A binder for this bacterial toxin faces a mixed chemical problem. The site contains a cluster of hydrophobic side chains, bordered by acidic and basic residues and by a polar N-terminal loop. Covering the cluster also takes water away from nearby polar groups, which then need new partners.

Target sequence: MRNKRIEFNTEKNDWLKKERGISFEEVIRAIESEAGLLDDVQHSLHKHQHVFVINMRGYAYNVPYVEDEEKIFLKTAYPSRKAKKIYKLK

Starting antibody Fv: VH: QVQLQQSGAELVKPGASVKLSCKASGYTIRSKLIHWVKQRPGQGLEWIGEIDLGDGDTNYNQIFEGKATLTVDKSSTTAYLQLSSLTSEDSAVYYCARQGQILYGLAYWGQGTSVTVSS VL: DIVMTQSPSSLTVTAGEKVTMTCKSSQSYPNDMPSKQYLTWYQQIPGQPPKLLIYWASLRYSGVPDRFTGSGSGTDFTLTISSVQAEDLAVYYCQNSYNNRLTFGVGTKLELK

The predicted pose of the binder on its target:
Amino acid sequence: MRNKRIEFNTEKNDWLKKERGISFEEVIRAIESEAGLLDDVQHSLHKHQHVFVINMRGYAYNVPYVEDEEKIFLKTAYPSRKAKKIYKLK
Amino acid sequence: QVQLQQSGAELVKPGASVKLSCKASGYTIRSKLIHWVKQRPGQGLEWIGEIDLGDGDTNYNQIFEGKATLTVDKSSTTAYLQLSSLTSEDSAVYYCARQGQILYGLAYWGQGTSVTVSS
Amino acid sequence: DIVMTQSPSSLTVTAGEKVTMTCKSSQSYPNDMPSKQYLTWYQQIPGQPPKLLIYWASLRYSGVPDRFTGSGSGTDFTLTISSVQAEDLAVYYCQNSYNNRLTFGVGTKLELK
């Protein structure tokens, strides 16, 4: 897995900041933190996508993404009560 | 927790070869690249190359081609750096380091292996 | 290859002072690529391996104190320590990772009076 650039829609990032109080920058920091990346799974509905499951501020978030040879594109981020239970977060 | 444990110091003669090891432990979901970095006494950092622990694919800094050979033992999750035709210029500390999950930087470092080439 | 130029080569300061050091790349990145994502800062305390300090030009790695701030874009980047502590005595390296090649600056040595 070579170095890949991280991309995301800046308008979506602004929306996440406003509506959910999170950002893709925060998501990236969670992925890189020691216990922050919990899983990397195939998307159940959109088979060409994958999902980072992350611990951010003590809560679980799903981060759908797509990946090619050059980049990882982060689509969105949302809290997941199901993932919090599965990965045993408080 | 990711850890990199490197082999012990080496004292070797000019013209010989040496093989250094870097055992990776700790769970990572995406990070599979081990990098090797050279640091001569009192000098800066110099990237040697990288190897994928999963498939053994390599990418070298061209100035180390012919000098350095990177290999991996997947069953023990151990990466190796072999240095050939040693000279006094090869006397250095050699670090292995592991890339983060998706970041472009070296998040985890071994303790370093000192190689001294007597001449 | 991209050459990373760090300045100054050394700094001698009093504890509590603010310090700034710079890192410049020899060329711009093609296609308006996000230059910040390729820029990393390391701290190396004497006798220890390097430690990841700042990645993506401005994001602090886990456990790094908030007195460390990275900034910049394009070819010009800075590392600032807002109030230098005794444990900050180290050499600071910047690194570029563009095009799957890692290149390091020669480092800036930080010393206390």
């Amino acid at each position: 897995m070579r170095n890949k650039r991280i991309e995301f829609n800046t308008e979506k990032n602004d929306w996440l900041k406003k509506e959910r109080g999170i950002s893709f920058e925060e998501v990236i920091r969670a992925i890189e933190s020691e216990a922050g990346l919990l899983d990397d799974v195939q998307h159940s509905l959109h088979k060409h996508q994958h999902v980072f499951v992350i611990n951010m501020r003590g809560y679980a978030y799903n981060v759908p993404y797509v990946e090619d040879e050059e980049k990882i594109f982060l689509k969105t981020a949302y809290p997941s009560r199901k993932a919090k239970k599965i990965y045993k977060l408080k | 927790q990711v850890q990199l444990q490197q082999s012990g110091a080496e004292l070797v003669k000019p013209g010989a070869s040496v093989k250094l090891s870097c055992k990776a432990s700790g769970y990572t979901i995406r990070s599979k690249l081990i990098h090797w970095v050279k640091q001569r006494p009192g000098q800066g950092l110099e990237w040697i190359g990288e190897i994928d622990l999963g498939d053994g694919d390599t990418n070298y800094n061209q100035i180390f081609e012919g000098k350095a050979t990177l290999t991996v033992d997947k069953s023990s999750t151990t990466a190796y750096l072999q240095l050939s035709s040693l000279t006094s210029e090869d006397s250095a500390v050699y670090y292995c380091a592991r890339q983060g999950q998706i970041l472009y930087g070296l998040a985890y470092w071994g303790q370093g292996t000192s190689v001294t080439v007597s001449s | 290859d991209i050459v990373m130029t760090q300045s100054p080569s050394s700094l001698t300061v009093t504890a509590g002072e603010k310090v700034t050091m710079t890192c410049k790349s020899s060329q711009s990145y093609p296609n308006d690529m996000p230059s910040k994502q390729y820029l990393t800062w390391y701290q190396q305390i004497p006798g220890q391996p390097p430690k990841l300090l700042i990645y993506w030009a401005s994001l602090r790695y886990s456990g790094v104190p908030d007195r460390f701030t990275g900034s910049g874009s394009g070819t010009d980047f800075t590392l600032t320590i807002s109030s230098v502590q005794a444990e900050d005595l180290a050499v600071y390296y910047c690194q570029n990772s563009y095009n799957n090649r890692l290149t390091f600056g020669v480092g800036t040595k930080l010393e206390l009076k």

Residues are numbered sequentially along each chain. All structures and outcomes are computed rather than measured, with changes in binding read from how a structure prediction model scores each variant's interface.

In the starting model, heavy CDR3 reaches the hydrophobic cluster of target Ile6, Ile31, Phe52 and Ile72. Heavy Arg30 forms salt bridges with target Asp40 and Glu67, while light CDR2 lies against the helix carrying target Ile28, Arg29 and Glu32. Each design is made from, and compared with, the best so far, called the incumbent.

## Design 1: heavy 50

The swap is tryptophan in place of heavy Glu50, a CDR2 residue that lies against target Arg2 and forms a salt bridge with it. The design ranks far worse. The model cannot place it confidently, so its contacts are unknown. Losing the charge pair and adding a bulky ring are both plausible causes.

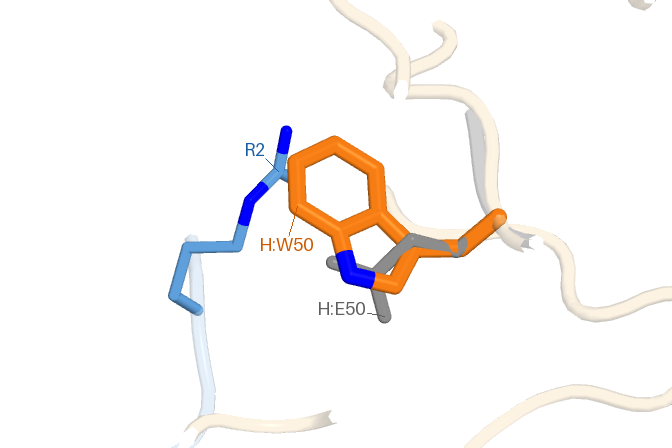
Tryptophan (orange) in place of heavy Glu50 (gray) near target Arg2 (blue), with the variant overlaid on the earlier pose. Only one of the repeated predictions is pictured each time, with dashes for its possible hydrogen bonds; only those that persist from model to model count as bonds in the text.

## Design 2: light 37

Isoleucine goes in place of light Gln37, which hydrogen-bonds from CDR1 to the backbone of target Ile6. The calculation disfavors the swap. The isoleucine rests against target Arg5, and heavy Gln99 and Tyr104 lose hydrogen bonds to the target's N-terminal loop, although light Ser97 gains one. A hydrocarbon side chain cannot supply the amide's bond, which probably contributes.

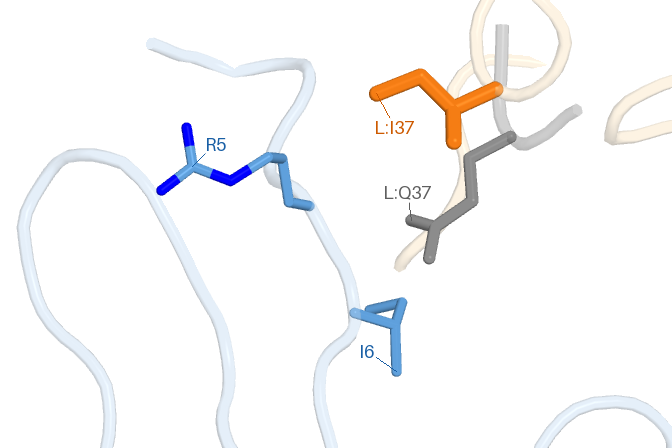
Isoleucine in place of light Gln37, with target Arg5 and Ile6.

## Design 3: heavy 29 and 105

This design has leucine in place of heavy Ile29 and asparagine in place of heavy Gly105. The isoleucine lies along the target strand from Leu37 to Asp40; the glycine has no consistent partner. The result is a far poorer predicted binder.

Heavy Leu29 loses steady contact with the strand, heavy Asn105 only grazes target Glu32, and heavy Ile102 shifts from target Ile31 and Ile72 toward Ile28 and Glu32. Either altered branching or lost glycine flexibility could be responsible.

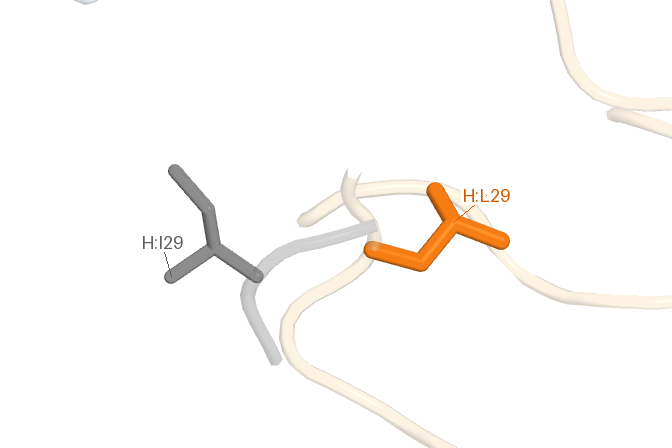
Leucine in place of heavy Ile29, with the old binder overlaid on the new pose and no target residue near enough to draw.

## Design 4: heavy 57

Here glutamate stands in place of heavy Asp57, another CDR2 salt-bridge partner of target Arg2. The ranking is essentially unchanged, and the incumbent stays. The longer acid keeps the bridge, suggesting that reach is negotiable when charge is preserved. Heavy Tyr104 loses its hydrogen bonds to the target backbone at no evident net cost.

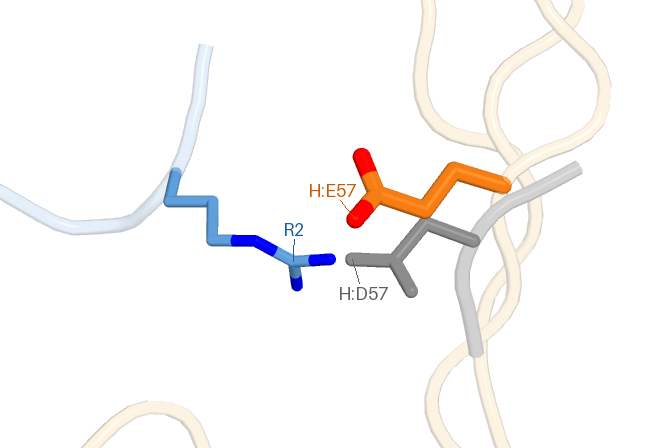
Glutamate in place of heavy Asp57, with target Arg2.

## Design 5: light 97

The swap puts tyrosine in place of light Ser97, a CDR3 residue that just brushes target Asn3. It is predicted to impair binding. The ring settles against that asparagine, but light Gln37 and heavy Tyr104 lose bonds to the backbone of target Ile6 and Arg5, respectively. The added bulk may push this stretch of the target out of position.

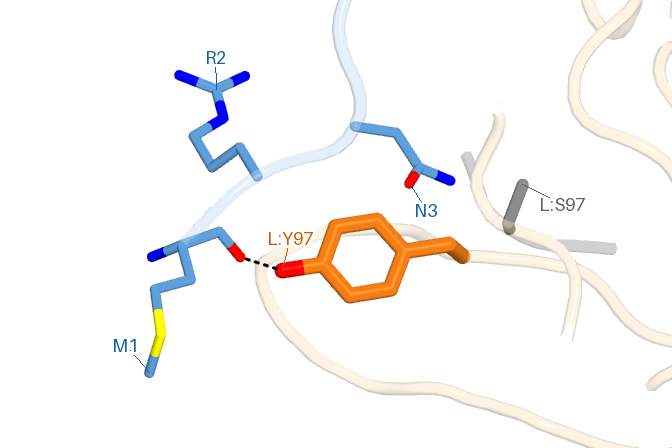
Tyrosine in place of light Ser97, with target Met1, Arg2 and Asn3.

## Design 6: heavy 102 and 104

CDR3 receives leucine in place of heavy Ile102 and leucine in place of heavy Tyr104. The isoleucine sits in the hydrophobic cluster, while the tyrosine touches target Asn3 and Lys4 and bonds to the backbone of target Lys4 and Arg5. The pair is superior by the score, and this design becomes the incumbent.

Heavy Leu102 contacts target Ile6, Ile28, Ile31, Glu32 and Phe52. Heavy Leu104 meets target Ile6 and Glu32, taking over a backbone hydrogen bond to the latter from heavy Leu103. The aliphatic loop tip may fit the cluster better, but neither swap can be credited alone.

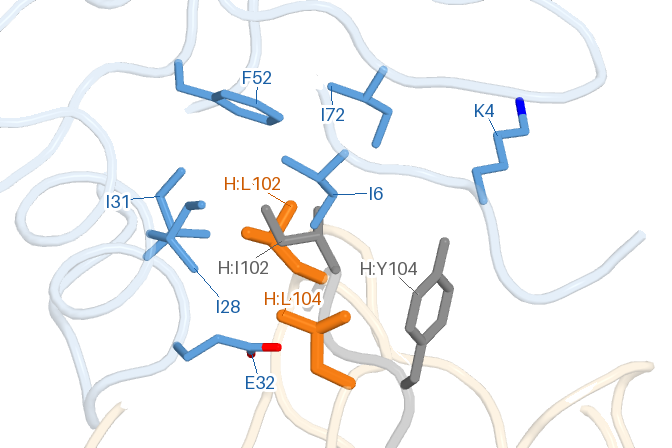
Leucines in place of heavy Ile102 and Tyr104, with target Lys4, Ile6, Ile28, Ile31, Glu32, Phe52 and Ile72.

## Design 7: heavy 100

Alanine goes in place of heavy Gly100, which has only a glancing contact with target Glu32. The calculation favors the swap, and it is carried forward. The alanine sits against that glutamate, while light Gln37 gives up a recently gained bond to the backbone of target Lys4. The methyl group probably fills a small gap and may also restrain the loop.

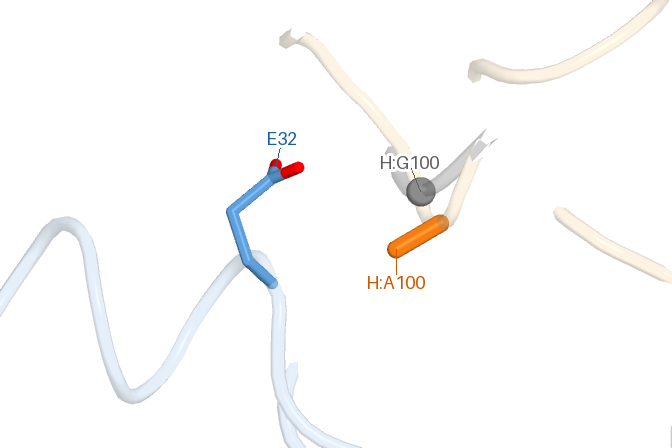
Alanine in place of heavy Gly100, with target Glu32.

## Design 8: light 37

This design has lysine in place of light Gln37, which now touches target Arg5 as well as bonding to the backbone of target Ile6. It is far inferior by the score. No reliable pose emerges, so the explanation is tentative: lysine cannot accept a hydrogen bond as the amide can, and it brings positive charge toward target Lys4 and Arg5.

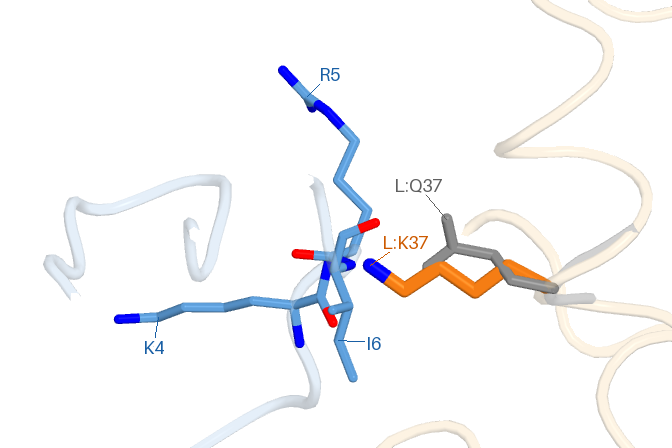
Lysine in place of light Gln37, overlaid on the earlier pose, with target Lys4, Arg5 and Ile6.

## Design 9: heavy 101 and 102

The swaps are methionine in place of heavy Gln101 and valine in place of heavy Leu102. The glutamine leans on target Ile31 and Leu37. The leucine now contacts target Ile6, Ile31, Phe52 and Ile72, with backbone bonds to target Asn3 and Glu32. Together the swaps are predicted to impair binding severely, and the pose is uncertain. Valine may be too short for the cluster, though the methionine could also be at fault.

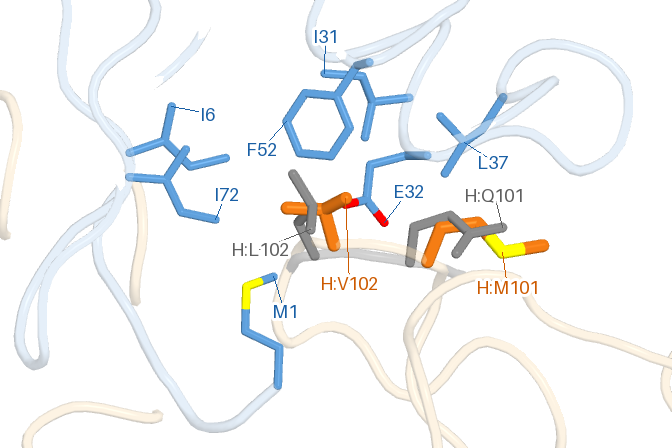
Methionine in place of heavy Gln101 and valine in place of heavy Leu102, with target residues including Ile6, Ile31, Leu37, Phe52 and Ile72.

## Design 10: light 55

Valine stands in place of light Tyr55, a framework residue lying against target Arg29 and Glu32. The design ranks better and becomes the incumbent. The valine has no lasting contact with the target, so contacts do not explain the gain. Removing the ring might let the target helix settle more comfortably.

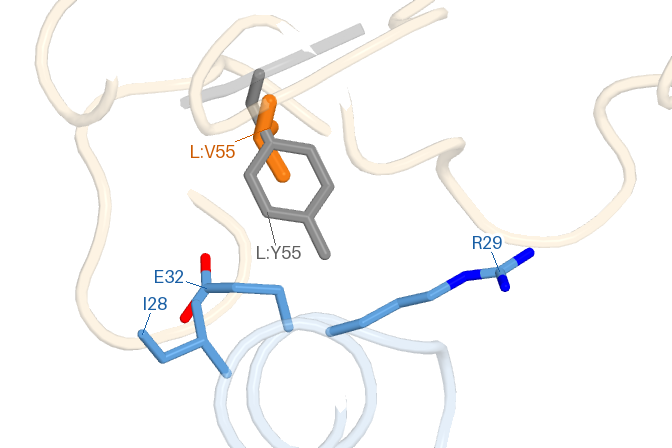
Valine in place of light Tyr55, with target Ile28, Arg29 and Glu32.

## Design 11: heavy 99

The swap is glutamate in place of heavy Gln99, which hydrogen-bonds to target Asn3. This gives a poorer predicted binder. The glutamate finds no steady partner, and heavy Leu102 also loses its backbone bond to target Asn3. Although similar in shape, a carboxylate lacks the amide's donor and costs more to take out of water, either of which may matter here.

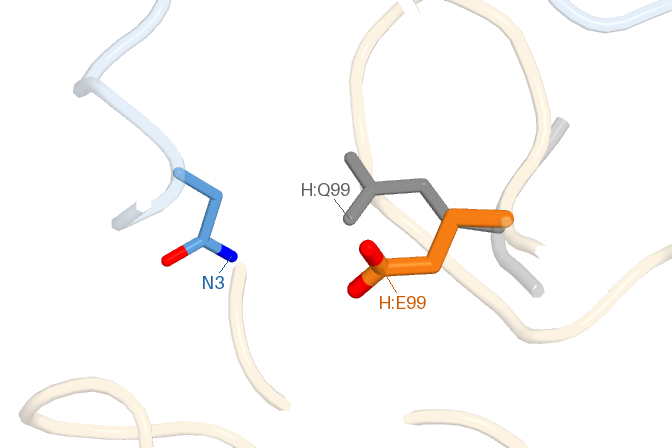
Glutamate in place of heavy Gln99, with target Asn3.

## Design 12: heavy 29 and 104

This design puts tyrosine in place of heavy Ile29 and asparagine in place of heavy Leu104. In the incumbent, the isoleucine covers target Leu37 to Asp39 and the leucine touches target Asn3. The calculation strongly disfavors the pair.

The tyrosine extends to target Asp40 and bonds to the backbone of target Leu38, and the asparagine keeps the leucine's contact. However, heavy Leu102 leaves target Ile72, and light Leu59 leaves target Ile28 and Arg29. Local gains seem to come at the expense of packing elsewhere, through one swap or both.

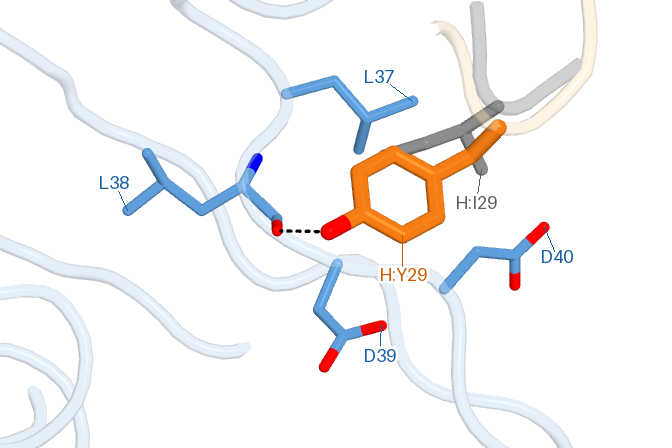
Tyrosine in place of heavy Ile29, with target Leu37, Leu38, Asp39 and Asp40.

## Design 13: heavy 29

Valine goes in place of heavy Ile29, on the same stretch of target strand. The score is about level, so isoleucine is retained. The valine touches target Leu37, Asp39 and Asp40, suggesting that a smaller beta-branched side chain can do much the same job.

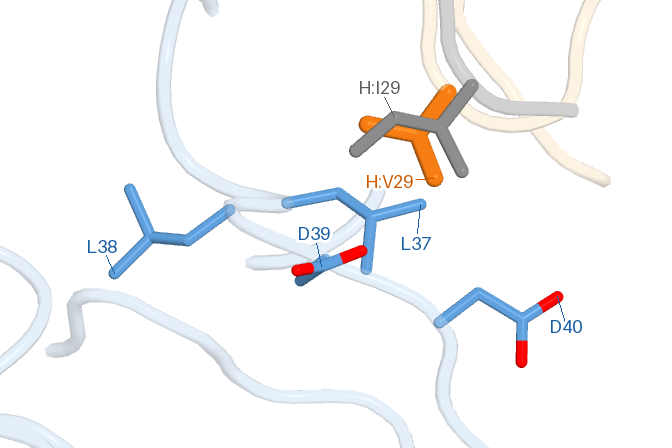
Valine in place of heavy Ile29, with target Leu37, Leu38, Asp39 and Asp40.

## Design 14: heavy 57

Here leucine stands in place of heavy Asp57, which now rests against target Met1. The design is inferior by the score. The leucine makes no regular contact with the target. Since glutamate is tolerated in design 4, negative charge near the target's basic N-terminal loop may help even without a persistent salt bridge.

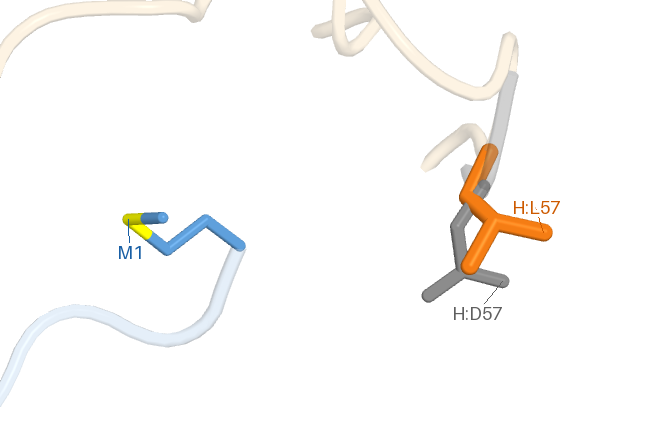
Leucine in place of heavy Asp57, with target Met1.

## Design 15: heavy 33

The swap is threonine in place of heavy Leu33, a CDR1 residue that scarcely reaches target Met1. Predicted binding is about the same, and the swap is not kept. The threonine has no steady target partner, while heavy Asp57 regains its salt bridge with target Arg2. The swapped position appears peripheral in this pose.

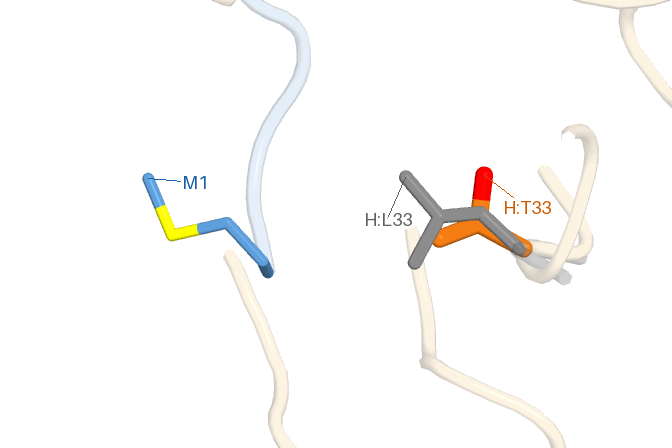
Threonine in place of heavy Leu33, with target Met1.

## Design 16: heavy 103

Phenylalanine goes in place of heavy Leu103, which in the incumbent again lies against target Glu32 and bonds to it through its own backbone. The design ranks far worse. That bond survives, but the packing is gone, and heavy Leu102 and light Asn100 each lose a contact with target Asn3. The rigid ring probably fits poorly where leucine nestles.

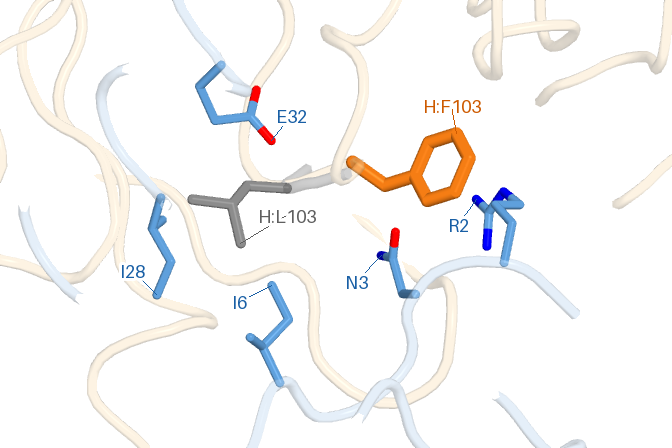
Phenylalanine in place of heavy Leu103, with target Arg2, Asn3, Ile6, Ile28 and Glu32.

## Design 17: heavy 29 and 101

This design has tyrosine in place of heavy Ile29, which covers target Leu37 to Asp39, and phenylalanine in place of heavy Gln101, which touches target Ile31 and Leu37. It is a much poorer predicted binder.

The tyrosine contacts target Leu37 and hydrogen-bonds to target Asp40. The phenylalanine reaches target Phe52, while heavy Arg30 loses contact with that ring and heavy Leu102 loses its backbone bond to target Asn3. The aromatics may displace useful neighbors, but their separate effects are unknown.

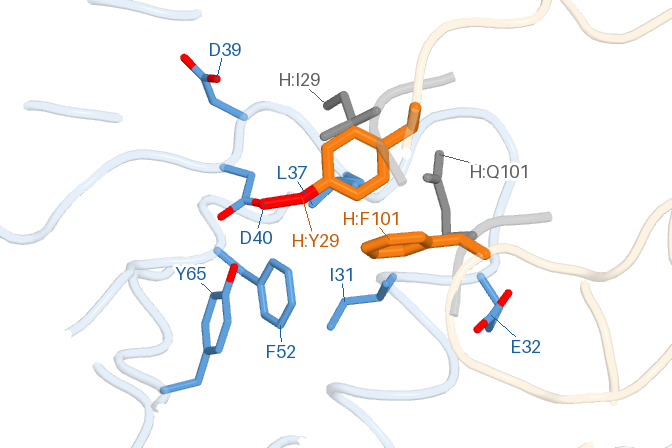
Tyrosine in place of heavy Ile29 and phenylalanine in place of heavy Gln101, with target residues including Ile31, Leu37, Asp40 and Phe52.

## What the predictions favor

The best overall is design 10, which ranks far better than the start and has a confidently predicted interface. It carries heavy Ala100, Leu102 and Leu104, together with light Val55.

Final sequence: VH: QVQLQQSGAELVKPGASVKLSCKASGYTIRSKLIHWVKQRPGQGLEWIGEIDLGDGDTNYNQIFEGKATLTVDKSSTTAYLQLSSLTSEDSAVYYCARQAQLLLGLAYWGQGTSVTVSS VL: DIVMTQSPSSLTVTAGEKVTMTCKSSQSYPNDMPSKQYLTWYQQIPGQPPKLLIVWASLRYSGVPDRFTGSGSGTDFTLTISSVQAEDLAVYYCQNSYNNRLTFGVGTKLELK

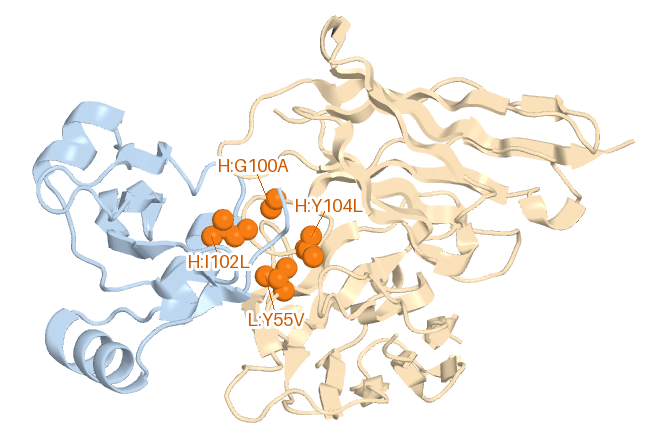
The final complex, with the target pale blue, the binder pale orange and the side chains that differ from the start as orange spheres.

The predictions favor an aliphatic heavy CDR3 tip, with Leu102 in the hydrophobic cluster, Ala100 and Leu103 against target Glu32, and Leu104 beside target Asn3. The evidence for introducing heavy Leu102 and Leu104 is joint. At heavy 29, isoleucine or valine suits the target strand. Heavy Arg30 supplies salt bridges, and light Trp56 and Leu59 cover the target helix, though none of these three is tested by a swap.

Along the target's N-terminal stretch, the calculation prefers polar partners: glutamine at heavy 99 and light 37, and acids at heavy 50 and 57. At light 55 it prefers valine to tyrosine, despite the lost contacts.

The predictions argue against removing those acids or amides, placing lysine by the target's basic loop, or adding aromatic bulk at heavy 50, heavy 103 or light 97. Rings at heavy 29 and 101 are also suspect, though seen only in paired swaps. On this target, a new contact is expected to be worth little if it unsettles the packing and hydrogen bonds around it.